Student: The target is the minimal CRISPR polymerase domain-containing protein from Nocardioides marmoriginsengisoli.

Target sequence: MTMPDRQGWVAIADGDEVGALLDTFATVNDLDGLVRTSRQIDSDREHLSRWFIDLGATVALTVADTVIASGGGEPPGAAQYPSFDPTWSVGVGVDIAGARAALAVAKALGRNRVIDGRRWQVD

Starting minibinder sequence: SKLSKEEFKEVMAQLMEALERRADGDDEEDDKEEIDELVAMLENSEIVQKSNDEMRRLLKAMKVLMGLPPEMQREAWQIIYHLLLEAVDAQ

Folding the sequences together gives this model.
């Protein structure tokens, strides 16, 4: 158990159905589509990482279609997140485990959304 | 069937208890049958039938999350449970 600050958040952002999208191009042997889509995902990931950094957050991980960030104070509201195509889903928690659970909820509810579970992760 | 808000919340509490027992792993098939029955009872209630799609999505999500590792399930279900409570109270 960590000794949490009284304020703080972790966000895990994940590109929606990226594997399925890339598999669609692979199925029809469309290598140009694969490359363009992969580059778009990379560009969006870099955009999101910079957006977090510009807000004063720390970006702990960027890989493939995932960004993990942390910060103090209040996390960004859902409406503040940049919009992408393909869309992304975000889970916010008091720690990584809480953020993973919130992200799973976002995906189960239909993706393309931000779920902040912190209200129910502190006693 | 026709459930009051209070009865709906009681069924939700029973559902959460069943989900937690299944996550503990002793009798997963019997608990799954109970979970399916409780979810159906909620889905078929007038509260859900007369709602927008939000409550249906929340109930479907509870079942989808049964596929997660047990430690993630409990926290994810707590989030959805409270979202459902807010939606019921907004009715």
């Amino acid at each position: 158990m960590t000794m949490p600050d009284r304020q703080g958040w972790v966000a895990i952002a994940d590109g929606d159905e990226v594997g399925a999208l890339l598999d669609t191009f692979a199925t029809v042997n469309d290598l140009d589509g694969l490359v363009r889509t992969s580059r778009q995902i990379d560009s969006d990931r870099e955009h999101l990482s910079r957006w977090f950094i510009d807000l004063g957050a720390t970006v702990a991980l960027t890989v493939a279609d995932t960004v993990i960030a942390s910060g103090g104070g209040e996390p960004p509201g859902a409406a503040q997140y940049p919009s992408f195509d393909p869309t992304w889903s975000v889970g916010v928690g008091v720690d990584i485990a809480g953020a993973r659970a919130a992200l799973a909820v976002a995906k189960a509810l239909g993706r393309n959304r931000v779920i902040d579970g912190r209200r129910w992760q502190v006693d | 069937s026709k459930l009051s808000k209070e009865e709906f919340k009681e069924v939700m509490a029973q559902l959460m208890e069943a989900l937690e027992r299944r996550a503990d792993g002793d009798d997963e098939e019997d608990d799954k049958e109970e979970i399916d029955e409780l979810v159906a009872m909620l889905e078929n209630s007038e509260i859900v039938q007369k709602s927008n799609d939000e409550m249906r999505r929340l109930l479907k999500a509870m079942k989808v999350l049964m596929g997660l590792p047990p430690e993630m399930q409990r926290e994810a279900w707590q989030i959805i449970y409270h979202l459902l409570l807010e939606a019921v109270d907004a009715q």

All structures and effects on binding here are computed predictions, untested by experiment.

Does A61L with A76S leave the binder binding better or worse than the starting sequence?

Tutor: Far worse, by prediction. Binder A61, on helix 3, sits against target A108 and L109, while A76, on helix 4, grazes target A101 and V105. The variant has no reliable pose. There may be little room at these alanines, though neither mutation can be blamed alone. The start remains the parent sequence.

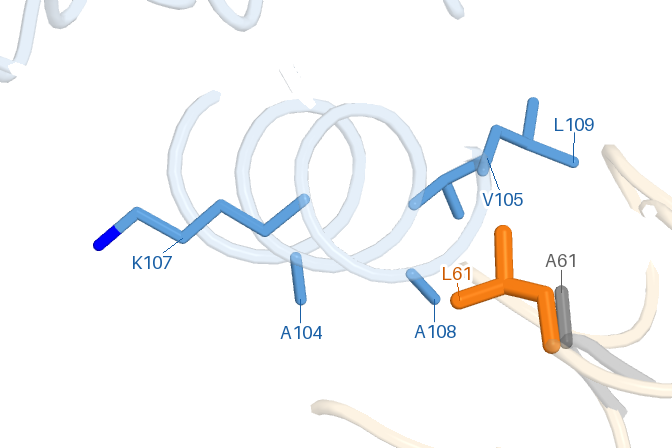
A61L laid onto the earlier pose near target A104, V105, A108 and L109, with the old side chain gray, the new one orange and target residues blue. The close-ups each come from a single predicted structure, whose polar contacts are dashed; only those that persist from model to model count as bonds in the text.

Student: Does E75I reduce how well the binder holds onto the target?

Tutor: No, the predicted hold becomes firmer. On helix 4, E75 touches target A101 and hydrogen-bonds to Q121. Isoleucine gives up that bond but covers target A97, G98 and A101, a patch of small residues that probably suits a nonpolar side chain. Binder R57 also gains a hydrogen bond to the backbone of target L109. E75I enters the parent sequence.

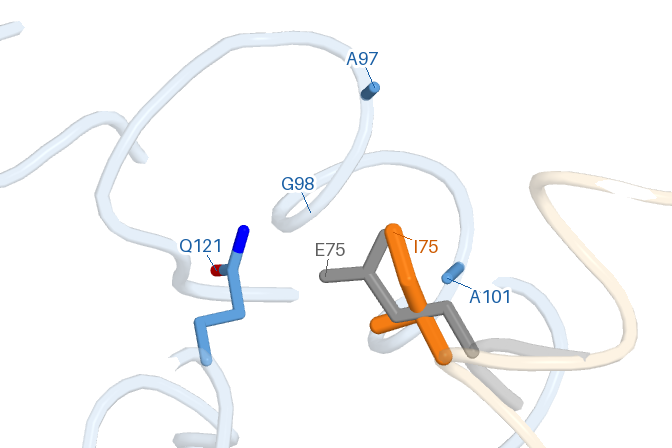
E75I beside target A97, G98, A101 and Q121.

Student: Do D30E, M72E and Q78R together reduce binding?

Tutor: No, they are predicted to increase it. On helix 4, M72 rests against target R100; glutamate adds a salt bridge to that arginine and reaches target A97. Binder R78 lies against target W120, which Q78 only brushes. Position 30, on helix 2, has no steady contact either way. The new charge pair plausibly helps, but this variant cannot apportion credit. All three carry forward.

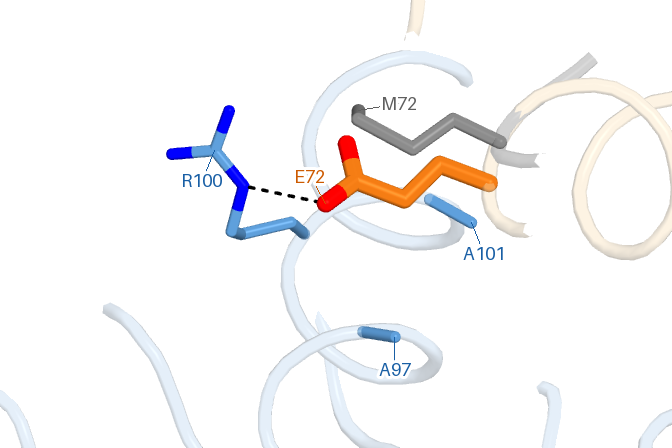
M72E beside target A97, R100 and A101.

Student: Does combining E72V, I75S and H82V sacrifice binding strength?

Tutor: Yes, predicted strength drops sharply. In the parent sequence, these helix 4 residues meet target R100, the patch around A101, and W120, respectively. The variant cannot be placed confidently, perhaps because it removes a charge and shrinks two contacting side chains at once. It is discarded.

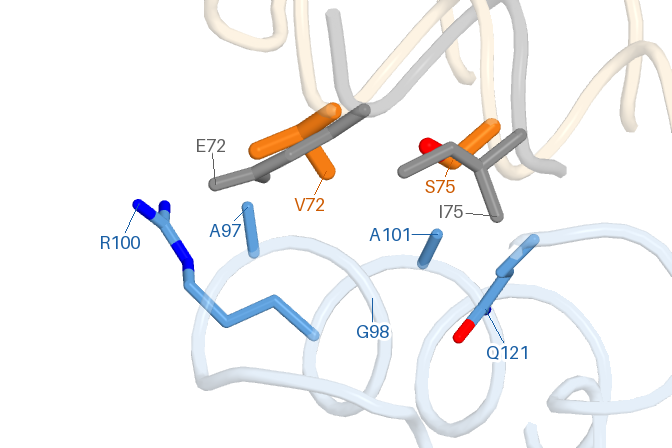
E72V and I75S with target A97, G98, R100, A101 and Q121.

Student: If we make I79R, do we lose affinity?

Tutor: Yes, predicted affinity falls steeply. Binder I79, on helix 4, nestles among target A102, V105, G117 and W120. With arginine, no dependable pose emerges. A long, charged side chain is probably hard to bury in this largely nonpolar pocket, so I79 stays.

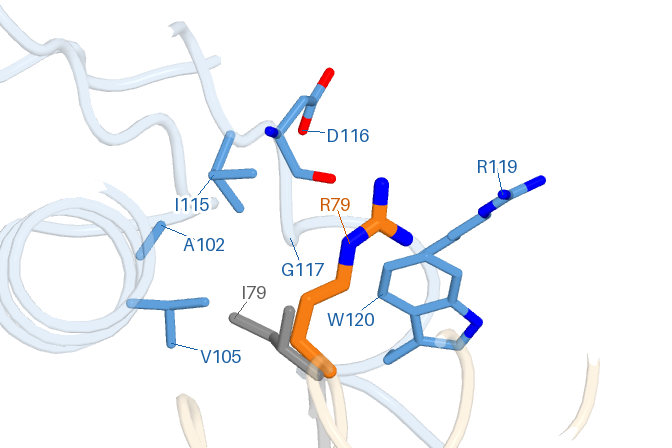
I79R laid onto the earlier pose among target A102, V105, G117 and W120.

Student: How does the variant with E72D and I79R fare against the parent sequence?

Tutor: It fares far worse in the predictions, again without a reliable pose. Aspartate shortens the side chain that pairs with target R100, but I79R alone already produces a large loss, so we learn little about E72D. Neither is kept.

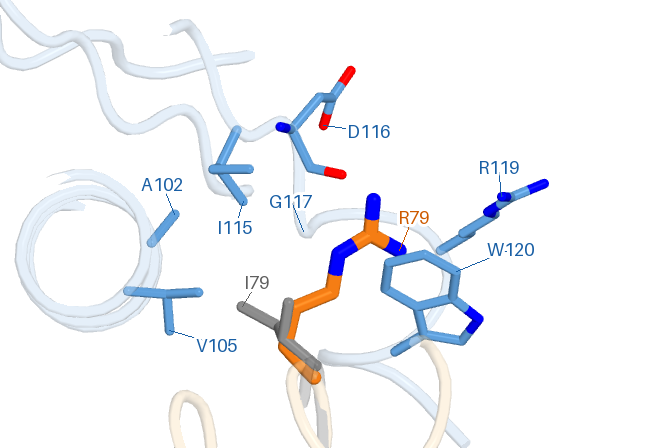
I79R from this variant, laid onto the earlier pose near target A102, V105, G117 and W120.

Student: Tell me whether L65W leaves binding better or worse.

Tutor: Neither; predicted binding looks about equal. L65, on helix 3, touches target A104, whereas tryptophan finds no steady contact. Binder L68 also loses target A104, but binder M66 takes it up, which may compensate. The parent sequence keeps L65.

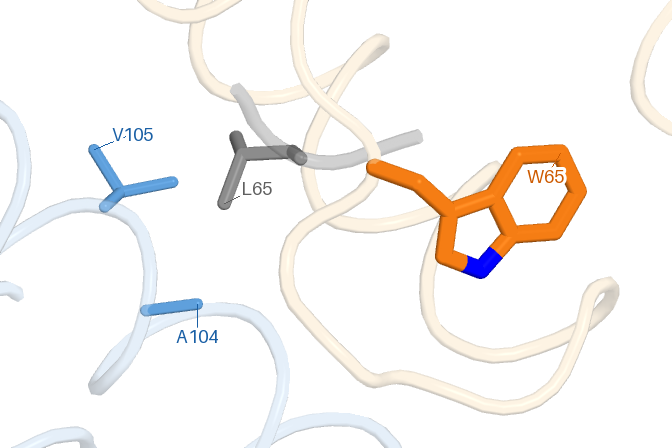
L65W near target A104 and V105.

Student: Do I80G and L83A loosen the binder's hold?

Tutor: Yes, the modeled hold is greatly reduced. On helix 4, I80 meets target V105 and L83 meets target W120, and neither replacement maintains contact. Lost nonpolar surface is a likely cause, and glycine may also destabilize the helix. Both mutations are dropped.

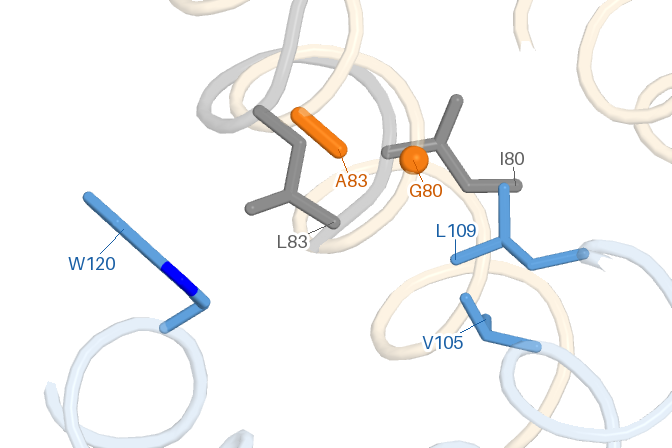
L83A and I80G with target V105, L109 and W120.

Student: Does E72M reduce binding to the target?

Tutor: Yes, it is predicted to reduce it. Methionine still touches target R100 but loses the salt bridge and the contact with target A97; binder L83 also slips off target W120. This reversal isolates position 72 and suggests that glutamate contributes to the earlier triple mutation's gain. E72 stays.

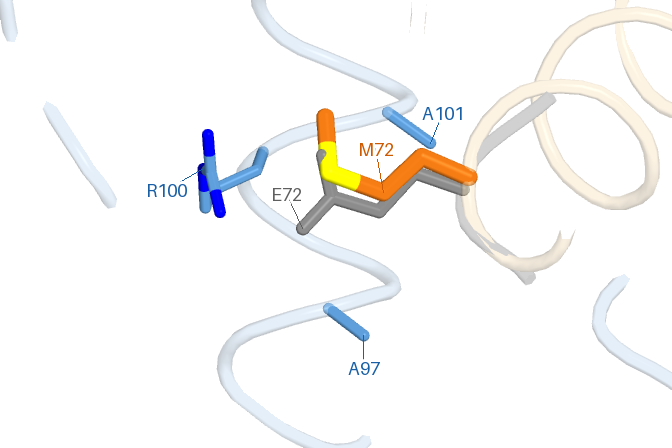
E72M beside target A97, R100 and A101.

Student: Does L58Q with I80V sacrifice binding strength?

Tutor: No, predicted strength improves. Q58, on helix 3, still touches target L109, and V80 still touches target V105. Elsewhere, binder L65 reaches target V105 and binder R78 hydrogen-bonds to the backbone of target W120, while binder I75 and L83 lose target A97 and W120, respectively. The helices may be settling differently, but the contacts offer no clear explanation. Both mutations carry forward.

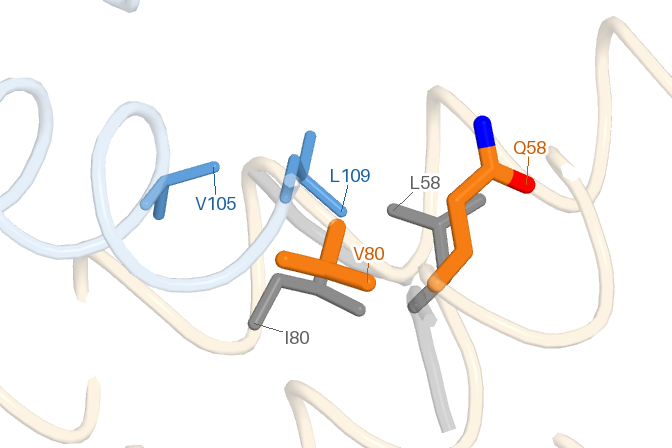
L58Q and I80V beside target V105 and L109.

Student: If we make L83M, do we lose affinity?

Tutor: No, predicted affinity is kept. L83 now only skims target L109 and W120. Methionine makes fuller contact with target L109, to no evident advantage, so the parent sequence is unchanged.

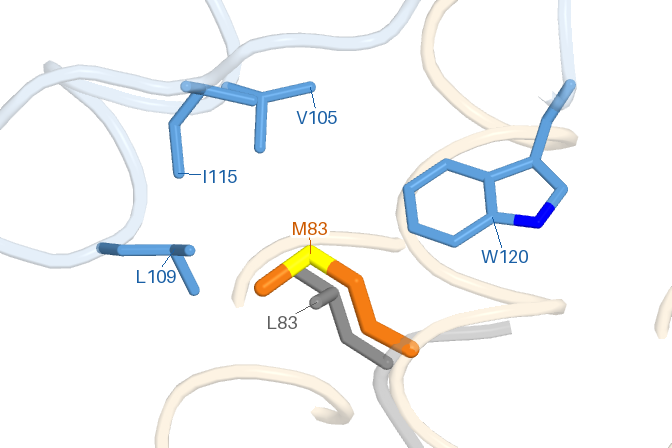
L83M with target V105, L109, I115 and W120.

Student: How does the E37A variant fare against the parent sequence?

Tutor: It is predicted to fare about equally. Position 37 lies on binder helix 2, and neither glutamate nor alanine steadily engages the target, which fits a neutral result. E37 stays.

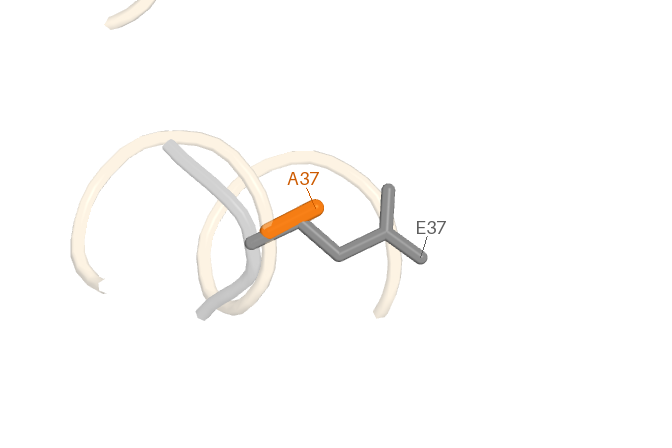
E37A, with no target residue close enough to be drawn.

Student: Tell me whether E54Q with I79L leaves binding better or worse.

Tutor: Worse, by prediction. E54, on helix 3, forms a salt bridge with target R113 that neutral glutamine loses, and binder R57 comes away from target L109. L79 keeps the pocket contacts of isoleucine and adds target I115. The lost charge pair or leucine's different shape could be responsible. Neither mutation is kept.

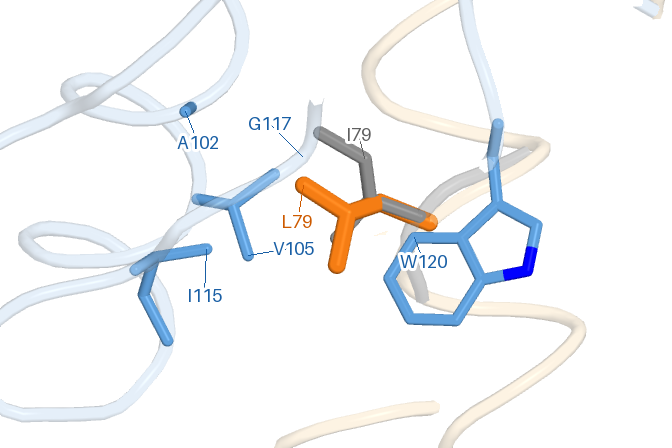
I79L among target A102, V105, I115, G117 and W120.

Student: Do E71D, E72D and R78Y weaken the hold on the target?

Tutor: Yes, the expected hold is reduced. Binder R78 hydrogen-bonds to the backbone of target W120 and pairs with target D123; tyrosine trades both for contact with target V122. Binder D71 loses a faint touch on target A97, and binder I75 loses target Q121. D72 does form a salt bridge with target R100, which E72 merely touches in the current parent sequence. Losing arginine's polar contacts is therefore a plausible cause, though it is not isolated. All three are dropped.

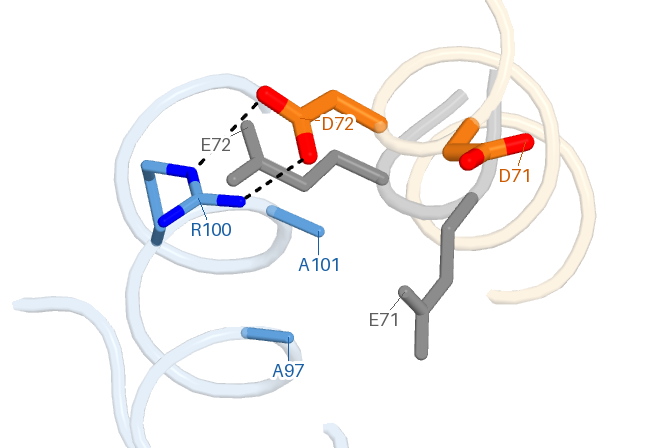
E72D and E71D near target A97, R100 and A101.

Student: Do R22L, E33A, V39I and K50P reduce binding?

Tutor: No, they increase predicted binding. Position 22 is on binder helix 1, 33 and 39 are on helix 2, and 50 is in a loop; none has steady target contact before or after. Binder I75 regains target A97, and binder L83 regains target W120. An indirect effect on the binder's fold is possible, but the contacts do not show how. All four carry forward.

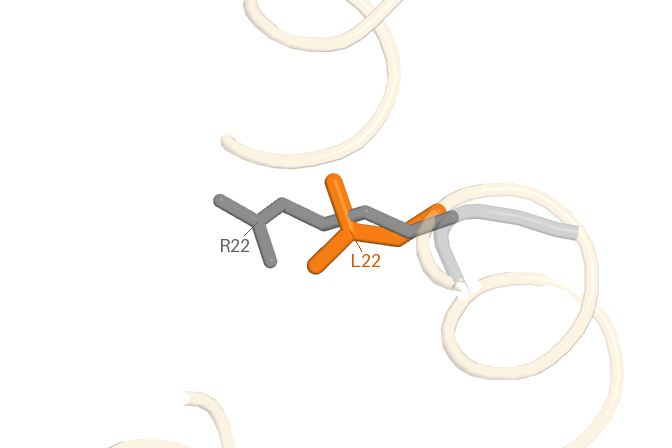
R22L, with no target residue near enough to appear.

Student: Does combining E54S, A61I and I79T sacrifice binding strength?

Tutor: Yes, much of the predicted strength is lost, and no trustworthy pose remains. Serine cannot replace E54's salt bridge with target R113, isoleucine may crowd target A108 where A61 fits, and threonine offers a smaller, more polar side chain to the pocket by target V105 and W120. Any of these could contribute, and the parent sequence stands.

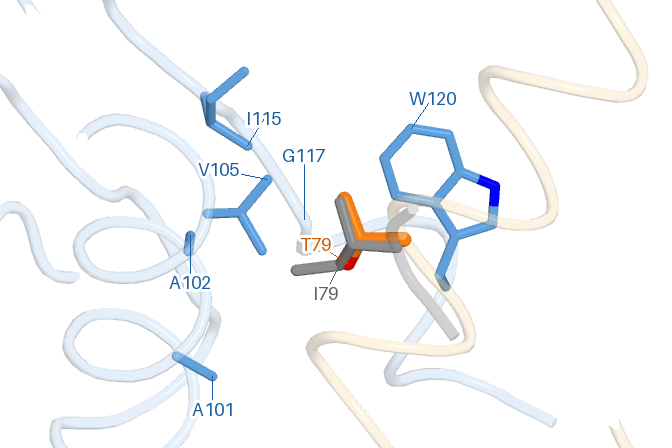
I79T with target A102, V105, I115, G117 and W120.

Student: Which design is best overall?

Tutor: The one carrying R22L, D30E, E33A, V39I, K50P, L58Q, M72E, E75I, Q78R and I80V. It is predicted to bind far better than the start, with a confidently modeled interface.

Final sequence: SKLSKEEFKEVMAQLMEALERLADGDDEEEDKAEIDELIAMLENSEIVQPSNDEMRRQLKAMKVLMGLPPEEQRIAWRIVYHLLLEAVDAQ

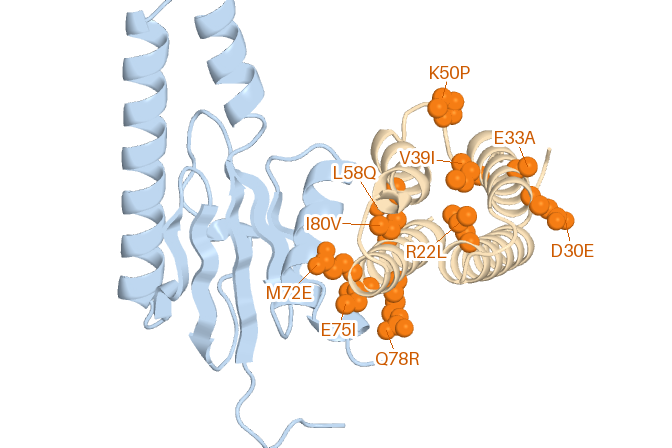
The final complex, with the target pale blue, the binder pale orange and side chains that differ from the start as orange spheres.

Student: What does this target want from a binder?

Tutor: The predictions favor a closely fitted nonpolar center on binder helices 3 and 4. Isoleucine suits position 79, among target A102, V105, G117 and W120, and position 75, over target A97, G98 and A101. Small alanines remain at binder 61 and 76, and valine suffices at 80. Binder V64, L65 and L68 cover the target helix around A104 and A108, while binder H82 and L83 meet target W120.

Around that center, they favor complementary polar side chains, most clearly glutamate at 72 facing target R100. Arginine at 78 by target W120 and glutamate at 54 by target R113 have support only from combined mutations, and binder E86 pairs with target R119 but is never varied.

Above all, the predictions favor keeping arginine out of position 79. With less certainty about the individual mutations, they also argue against enlarging binder A61, stripping positions 80 and 83 down to glycine and alanine, or removing the charged partners at the rim.